The surface that this binder covered, on a bacterial GNAT family N-acetyltransferase, came from two stretches of the target's chain. One ran from a helix into a loop and displayed leucines and aromatic rings. The other was a loop rich in prolines and acidic side chains. The binder was a helical miniprotein of 74 residues.

The target sequence was: MIKTIGGTPYNSEIRMQKCTHYSEWEMAKKLRNTYFFDPLGLEDPYTWTFNHNDHVHLCLYHGVEMIGYAHIQLWPDHRAALRIFVINESHRKKGFGSQFLHLCERWLKTQGVQCLHDEARIDAVKFYRQNGYVEMPFQDPSGEPPSLEDVAMGKKL

The starting binder was: SAKEQFVKVIRKSYKHQHGKDLSESDARELLKEVFKEVDKEEGIKEEDADDFDPRQMFWLRKVFAKRAMRYKAR

Backbone model:
Amino acid sequence: MIKTIGGTPYNSEIRMQKCTHYSEWEMAKKLRNTYFFDPLGLEDPYTWTFNHNDHVHLCLYHGVEMIGYAHIQLWPDHRAALRIFVINESHRKKGFGSQFLHLCERWLKTQGVQCLHDEARIDAVKFYRQNGYVEMPFQDPSGEPPSLEDVAMGKKL
Amino acid sequence: SAKEQFVKVIRKSYKHQHGKDLSESDARELLKEVFKEVDKEEGIKEEDADDFDPRQMFWLRKVFAKRAMRYKAR
Repeated sequence: MIKTIGGTPYNSEIRMQKCTHYSEWEMAKKLRNTYFFDPLGLEDPYTWTFNHNDHVHLCLYHGVEMIGYAHIQLWPDHRAALRIFVINESHRKKGFGSQFLHLCERWLKTQGVQCLHDEARIDAVKFYRQNGYVEMPFQDPSGEPPSLEDVAMGKKL
Repeated sequence: SAKEQFVKVIRKSYKHQHGKDLSESDARELLKEVFKEVDKEEGIKEEDADDFDPRQMFWLRKVFAKRAMRYKAR
């Protein structure tokens, strides 16, 4: 049990871990569909990445509840891409997003990653900028063209 | 076909966002408008659609879905 003495207790209840159990994978699929694929009317074609060495799937817990999810793809040359980053809607605007992003960045640094890239929706650009990201064009090693709608951003870790 | 998949994505995404059906003729018009932009920006041509690989197909489906969400019929 960890509580910040004199601080807010919500920070002491946050932990990040890799998705490994069946229940975590089911929740990852739910968060992916709820916040990314269903609003676009698309079926998720990327669940194969759940069992792939270059793809990391991270769960954010607040107590016993999984409240956030991130999908990171590791790239050559000490780079990575944040493919999905989401906080459950009911837990937003409480600082959890920035805390989760910083946990991801710390973990990526231990993995030798020197730059984290993201194609940010227009309405998320301010969030990334507040967390030290800048507009930063990049080439996806898979050859995928840049998004026509999103802003290419990056942060040196 | 690839173009029929795109028409289906446009209509599904439009209905999801706007709560009403988009006509097939409006969906095909949007498809043509988007392909003009995609050709200009990336060199991806509508006439090559039956040869698109799975990554191009999904990338394009995302483009069409996002444009359908913003499309104003009429």

Every structure and outcome here was computed rather than measured, so each effect on binding is at best an informed guess.

At the start, the binder's first helix lay along target residues Asp38 to Leu42, and its second met Pro145 and Leu148 in the acidic loop. Its fourth helix spanned both stretches. Each candidate was made from the best design so far, the baseline, and compared with it.

The first candidate combined S13A, K62Y and M69I, and its predicted affinity was lower. In the binder, Ser13 had hydrogen-bonded to the backbone of target Leu40, Met69 had rested against that leucine, and Lys62 had formed a salt bridge with target Glu144. The variant could not be placed reliably, and no single mutation could be blamed.

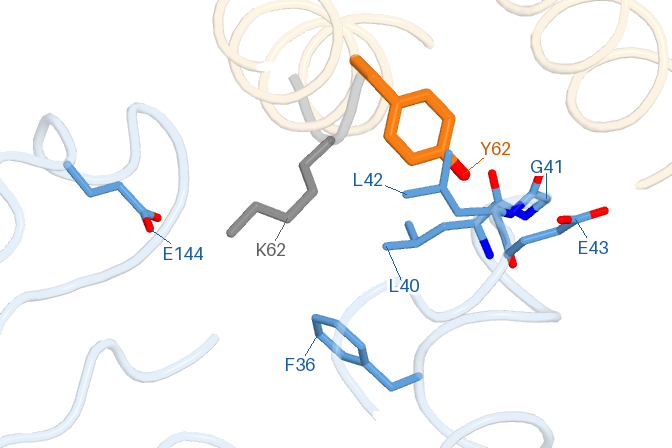
K62Y is overlaid on the earlier pose near target Leu42 and Glu144, with the old side chain gray, the new one orange and target residues blue. Each close-up shows one of several predicted models, with close polar atoms joined by dashes; the text goes by what most predictions agree on, which may be fewer bonds.

With H16K and V63T, predicted affinity was higher. On the first helix, Lys16 still lay against target Asp38 and Pro39, though without the histidine's backbone hydrogen bond. On the fourth, Thr63 only grazed target Leu148, where valine had packed. Elsewhere, binder Glu37 reached target Leu148 and binder Arg61 reached target Leu42, while binder Ala65 and Met69 lost leucine contacts. This redistribution may have helped, and both mutations entered the baseline.

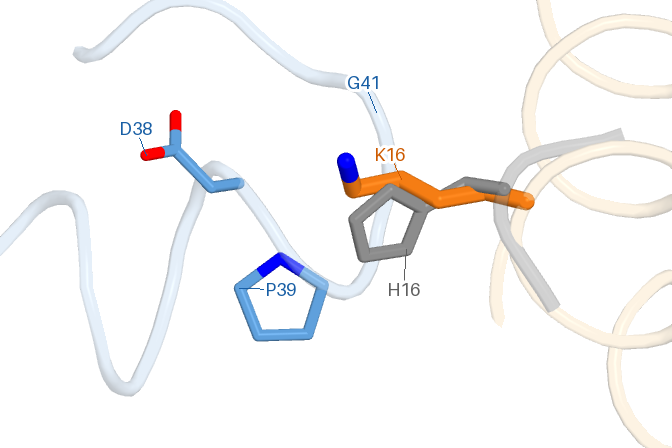
H16K is shown beside target Asp38, Pro39 and Gly41.

Next came V38F, E42K and F58Y, which gave far lower predicted affinity and no dependable pose. Binder Val38 and Glu42, on the second helix, had bordered target Leu148 and Pro145, while binder Phe58 had nestled among target Phe37, Leu42, Pro45 and Tyr46. Added bulk, reversed charge and a new hydroxyl arrived together, so their effects could not be separated.

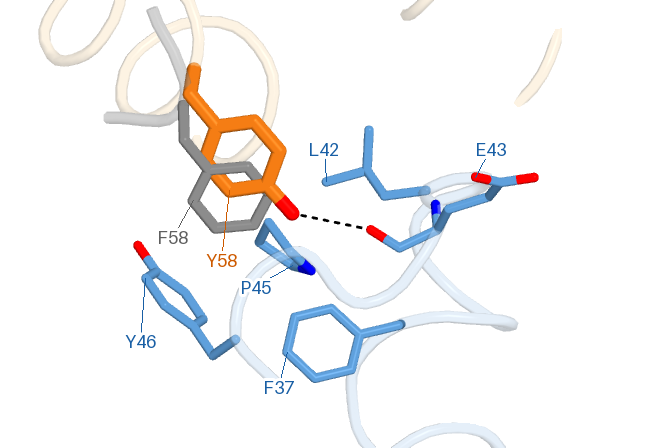
F58Y is shown among target Phe37, Leu42, Pro45 and Tyr46.

K62Y alone sent predicted affinity much lower. This fourth-helix lysine had touched target Leu42 and paired with Glu144. No trustworthy pose emerged, but a rigid, neutral ring was plausibly a poor substitute for a flexible, positive side chain beside an acidic loop.

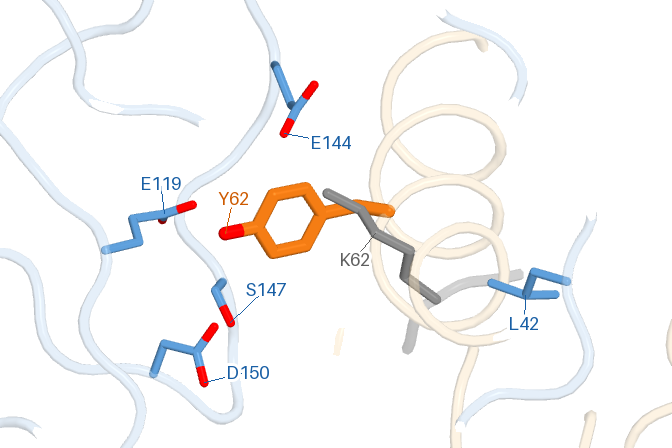
K62Y is overlaid on the earlier pose near target Leu42, Glu144 and Asp150.

For V9K with R70Q, predicted affinity was also far lower. Binder Val9 had made a hydrophobic contact with target Leu42, and binder Arg70 a salt bridge with target Glu149. Either adding charge beside the leucine or removing it beside the glutamate could have hurt, but the variant's placement was too uncertain to tell.

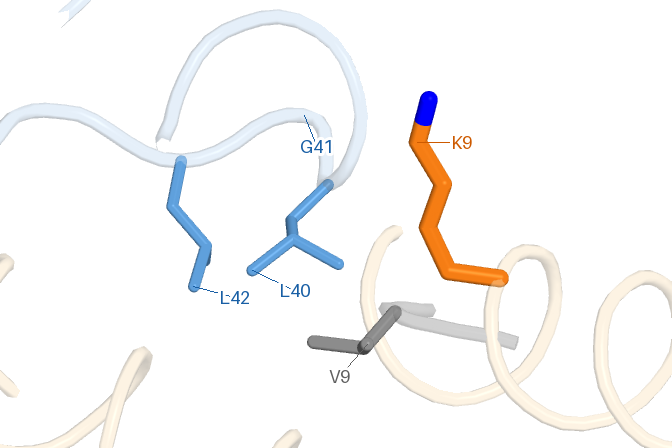
V9K is shown next to target Leu40, Gly41 and Leu42.

The candidate carrying S13A, R55K and K66R had higher predicted affinity. Ala13 gave up the serine's hydrogen bond to target Leu40, and Lys55 stayed against target Ser142 without the arginine's hydrogen bond. Arg66, on the fourth helix, preserved the lysine's contacts with target Leu40 and Glu149 and its salt bridge to Asp150. These contacts did not readily explain the gain. All three mutations were carried forward.

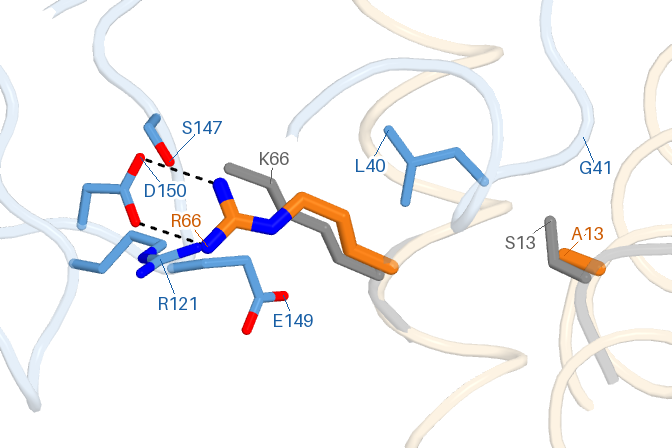
K66R and S13A are shown with target Leu40, Arg121, Glu149 and Asp150.

Pairing W59Y with K62Y left predicted affinity far lower. Binder Trp59, on the fourth helix, had covered target Glu144, Pro145 and Leu148 and hydrogen-bonded to the backbone of Pro145. Binder Lys62 had paired with that same glutamate. Both mutations thus altered residues facing the acidic loop, and no convincing pose remained.

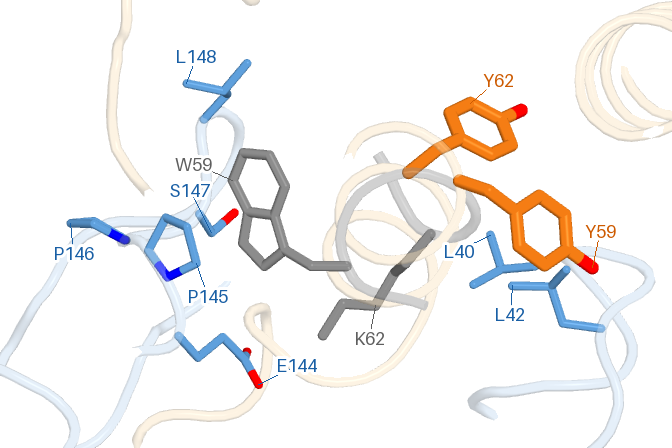
W59Y and K62Y are overlaid on the earlier pose near target Glu144, Pro145 and Leu148.

W59F by itself gave much lower predicted affinity. The phenylalanine still met target Pro145 and Leu148, but lost Glu144 and the backbone hydrogen bond, and neighboring contacts rearranged. Tryptophan offers a broader ring and an NH donor, and the loop probably suited that combination.

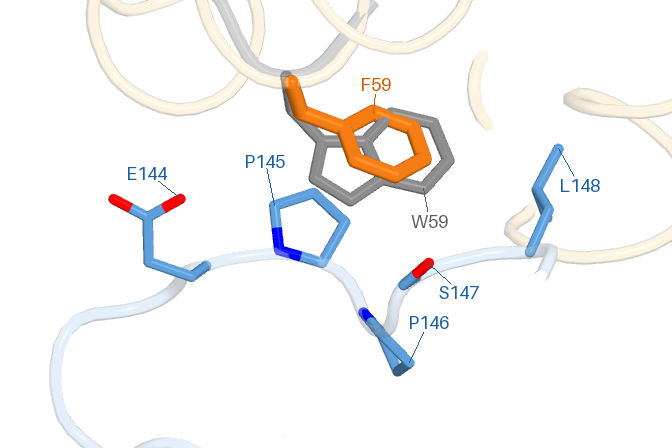
W59F is shown against target Glu144, Pro145 and Leu148.

After R61K, predicted affinity was higher. This fourth-helix position leaned on target Leu42 both before and after, so the contacts offered no clear reason. Lysine kept the charge with a smaller tip, which may have fitted more easily. It joined the baseline.

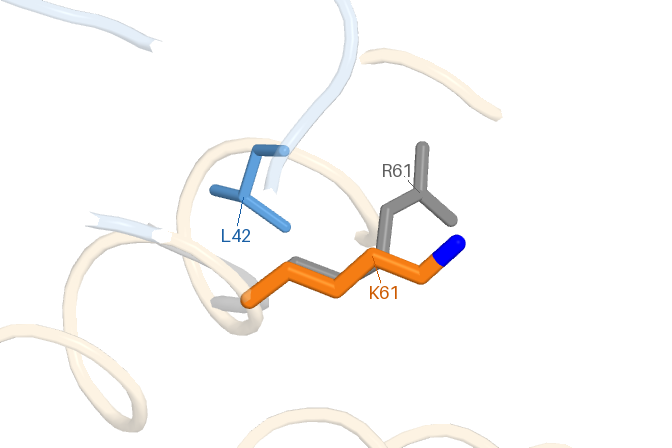
R61K is shown beside target Leu42.

E42Q left predicted affinity essentially unchanged. On the second helix, Gln42 kept the contact with target Pro145 and extended to Pro146, while binder Arg66 gained a salt bridge with target Glu149. The negative charge seemed dispensable, but the added contacts brought no advantage, and the baseline kept Glu42.

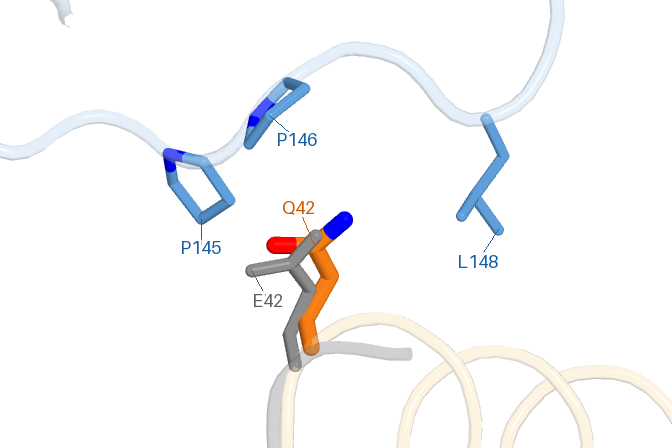
E42Q is shown with target Pro145, Pro146 and Leu148.

When E42Q, W59F and K62Y were combined, predicted affinity was far lower. The binder shifted, with Gln42 only brushing the loop's prolines, Phe59 finding no stable partner and Tyr62 lying against target Pro45. Binder Lys12 also lost its hydrogen bond to the backbone of target Gly41. The result agreed with the separate losses from W59F and K62Y.

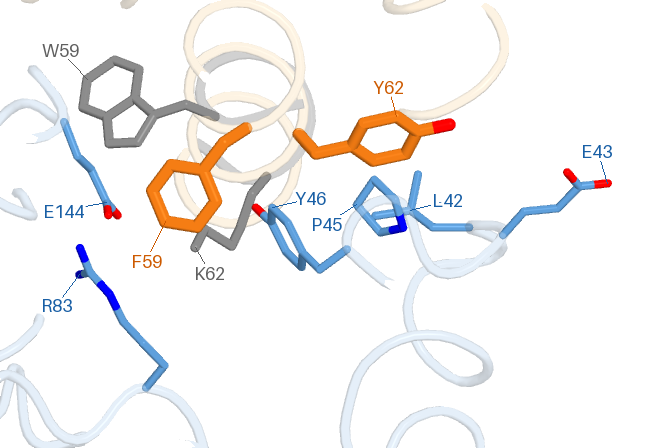
W59F and K62Y are shown near target Pro45, Tyr46 and Glu144, with the old binder overlaid on the new pose.

The mutation A65W made predicted affinity much lower. On the fourth helix, the small alanine had sat against target Leu40. Tryptophan reached Pro39 as well, but the binder moved, separating its Val9 from target Leu42 and its Lys12 from target Gly41. The large ring apparently displaced the first helix from its contacts.

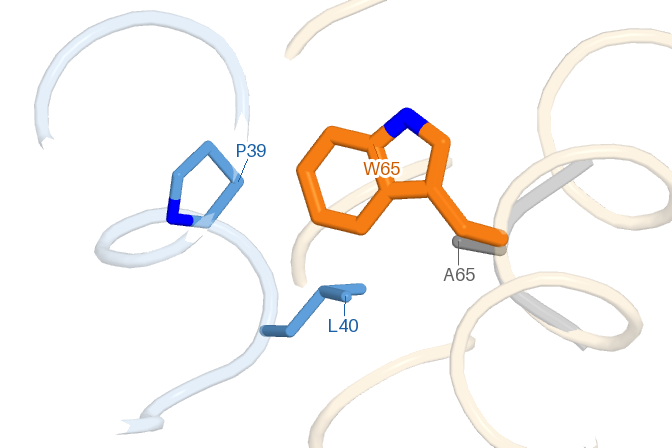
A65W is shown by target Pro39 and Leu40, with the old binder overlaid on the new pose.

With E46L, predicted affinity came out lower. Neither side chain at this third-helix position made lasting contact with the target, so the interface did not explain the loss. Replacing a charged residue with a greasy one may have affected the binder itself.

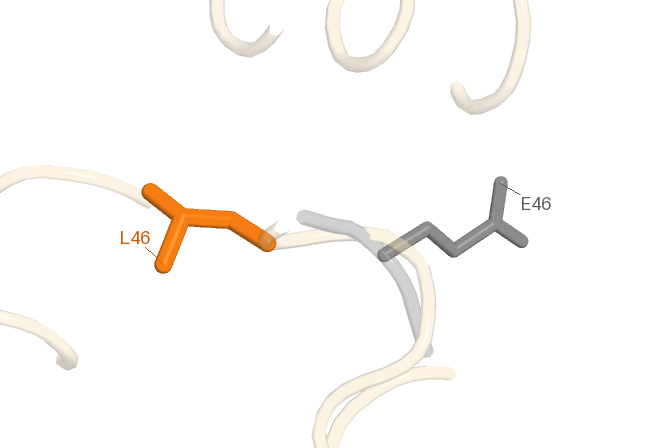
E46L is shown with the old binder overlaid on the new pose and no target residue close enough to draw.

K12Y and K62N together produced far lower predicted affinity and no reliable placement. Binder Lys12 had lain against target Gly41 and hydrogen-bonded to its backbone. In this baseline, binder Lys62 only skimmed target Leu40, Leu42 and Glu144. Both mutations removed positive charge facing an acidic surface, which may have contributed.

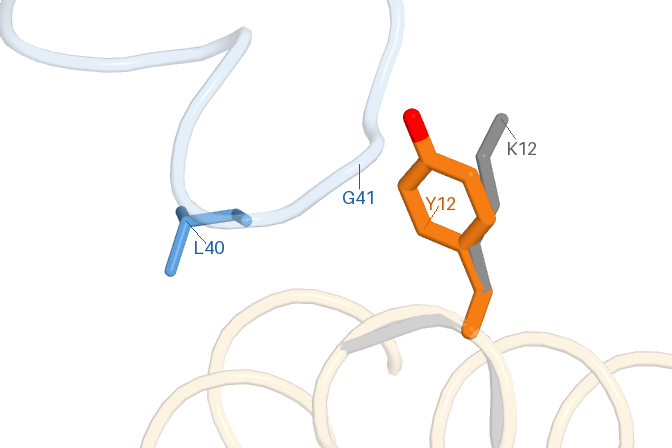
K12Y is overlaid on the earlier pose beside target Leu40 and Gly41.

For F58S, predicted affinity fell far below the baseline. The fourth-helix phenylalanine had occupied the hydrophobic patch formed by target Phe37, Leu42, Pro45 and Tyr46. A small, polar serine presumably could not cover it, and the variant had no credible pose.

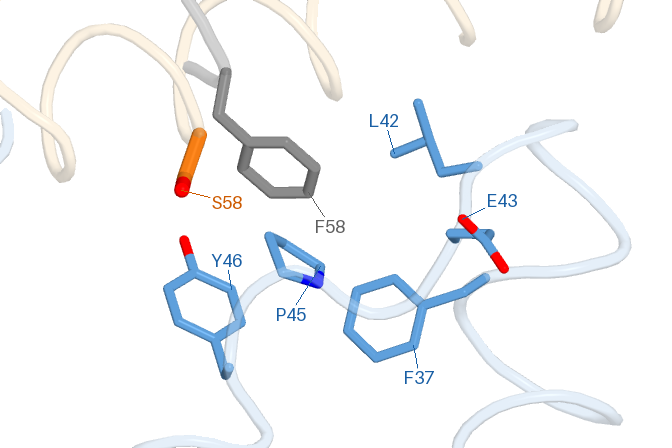
F58S is shown among target Phe37, Leu42, Pro45 and Tyr46.

A candidate with A13E, E37R and R66Q showed much lower predicted affinity. Binder Ala13 had grazed target Leu40, and binder Glu37 had rested on target Leu148. Binder Arg66 had paired with target Asp150, despite the like charge of target Arg121 nearby. With the new pose unresolved, any of these changes in charge could have been responsible.

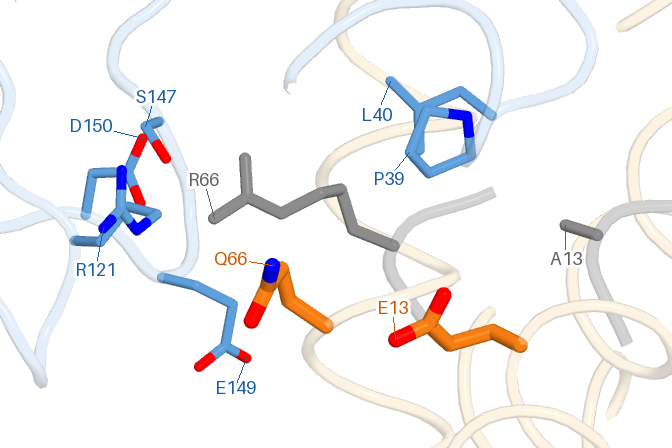
R66Q and A13E are shown with target Leu40, Arg121, Glu149 and Asp150.

Combining K62Y and M69I drove predicted affinity far lower, again without a dependable pose. Binder Lys62 and Met69 had both touched the target only lightly, the latter at Pro39 and Leu40. Such faint contacts explained little, although the result echoed that of K62Y alone.

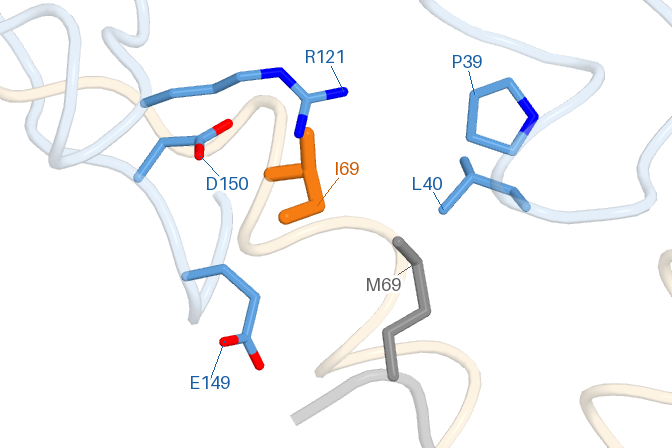
M69I is overlaid on the earlier pose near target Pro39 and Leu40.

On its own, F58Y left predicted affinity about the same. The ring still met target Phe37, Leu42 and Pro45, trading contact with Tyr46 for a hydrogen bond to the backbone of Glu43. The baseline kept Phe58. This tolerance suggested that V38F or E42K had driven the earlier combined loss, though the baseline had since changed.

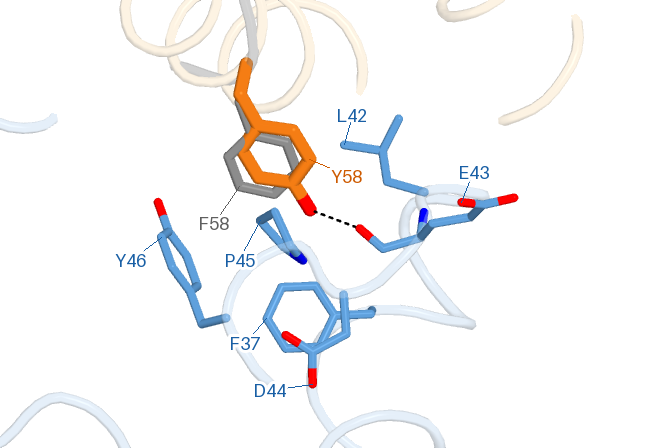
F58Y is shown with target Phe37, Leu42, Glu43 and Pro45.

A65V resulted in lower predicted affinity. Valine reached target Leu42 as well as Leu40, but binder Val9, Lys12 and Lys16 lost their packing against target Leu42, Gly41 and Pro39, respectively. As with tryptophan, extra bulk here seemed to come at the first helix's expense.

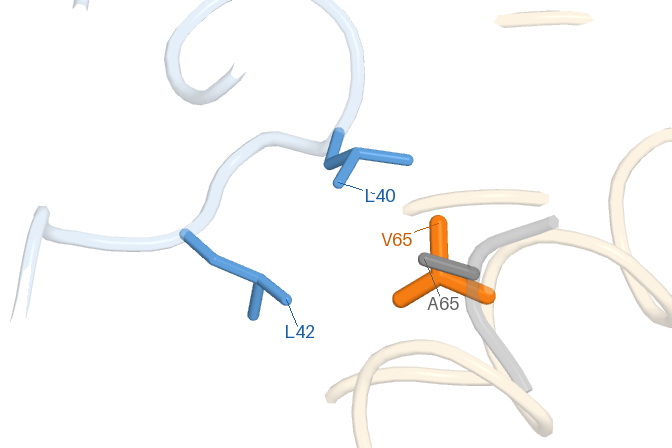
A65V is shown beside target Leu40 and Leu42.

The best design overall was therefore the baseline carrying S13A, H16K, R55K, R61K, V63T and K66R. Its predicted affinity was far higher than that of the starting binder, and its interface was modelled with confidence.

Its sequence was: SAKEQFVKVIRKAYKKQHGKDLSESDARELLKEVFKEVDKEEGIKEEDADDFDPKQMFWLKKTFARRAMRYKAR

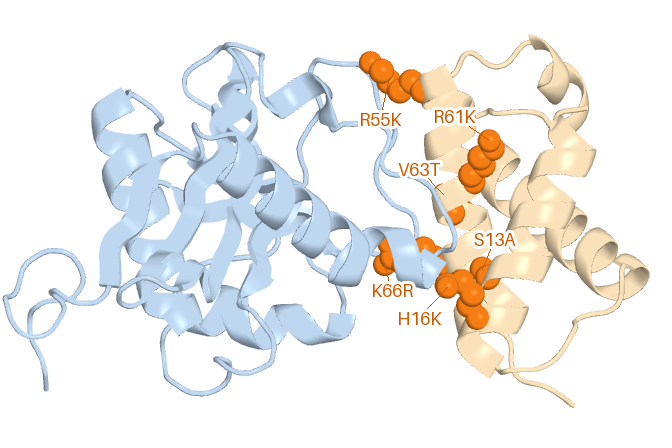
The whole final complex is shown with the target pale blue, the binder pale orange and the side chains that differ from the start as orange spheres.

What the predictions favored, above all, was a pair of aromatic anchors on the binder's fourth helix. Position 58 needed a ring against target Phe37, Leu42 and Pro45, accepting phenylalanine or tyrosine but not serine. Position 59 favored tryptophan, which could both cover the acidic loop and hydrogen-bond to its backbone.

Around these anchors, the favored designs presented positive side chains, with Arg66 toward target Asp150, Arg67 and Arg70 toward target Glu149, and lysine at 62 near target Glu144. Every candidate that replaced Lys62 had lower predicted affinity, even where its contacts had been faint. At position 61, against target Leu42, lysine was preferred to arginine.

The best design also kept Val9, Lys12 and Lys16 along target Asp38 to Leu42, and its second helix against target Pro145 and Leu148, although most of those positions were never tested singly. Alanine at 65 appeared to leave room for the first helix to settle. The predictions argued against enlarging that alanine, shrinking either aromatic anchor or putting tyrosine at 62.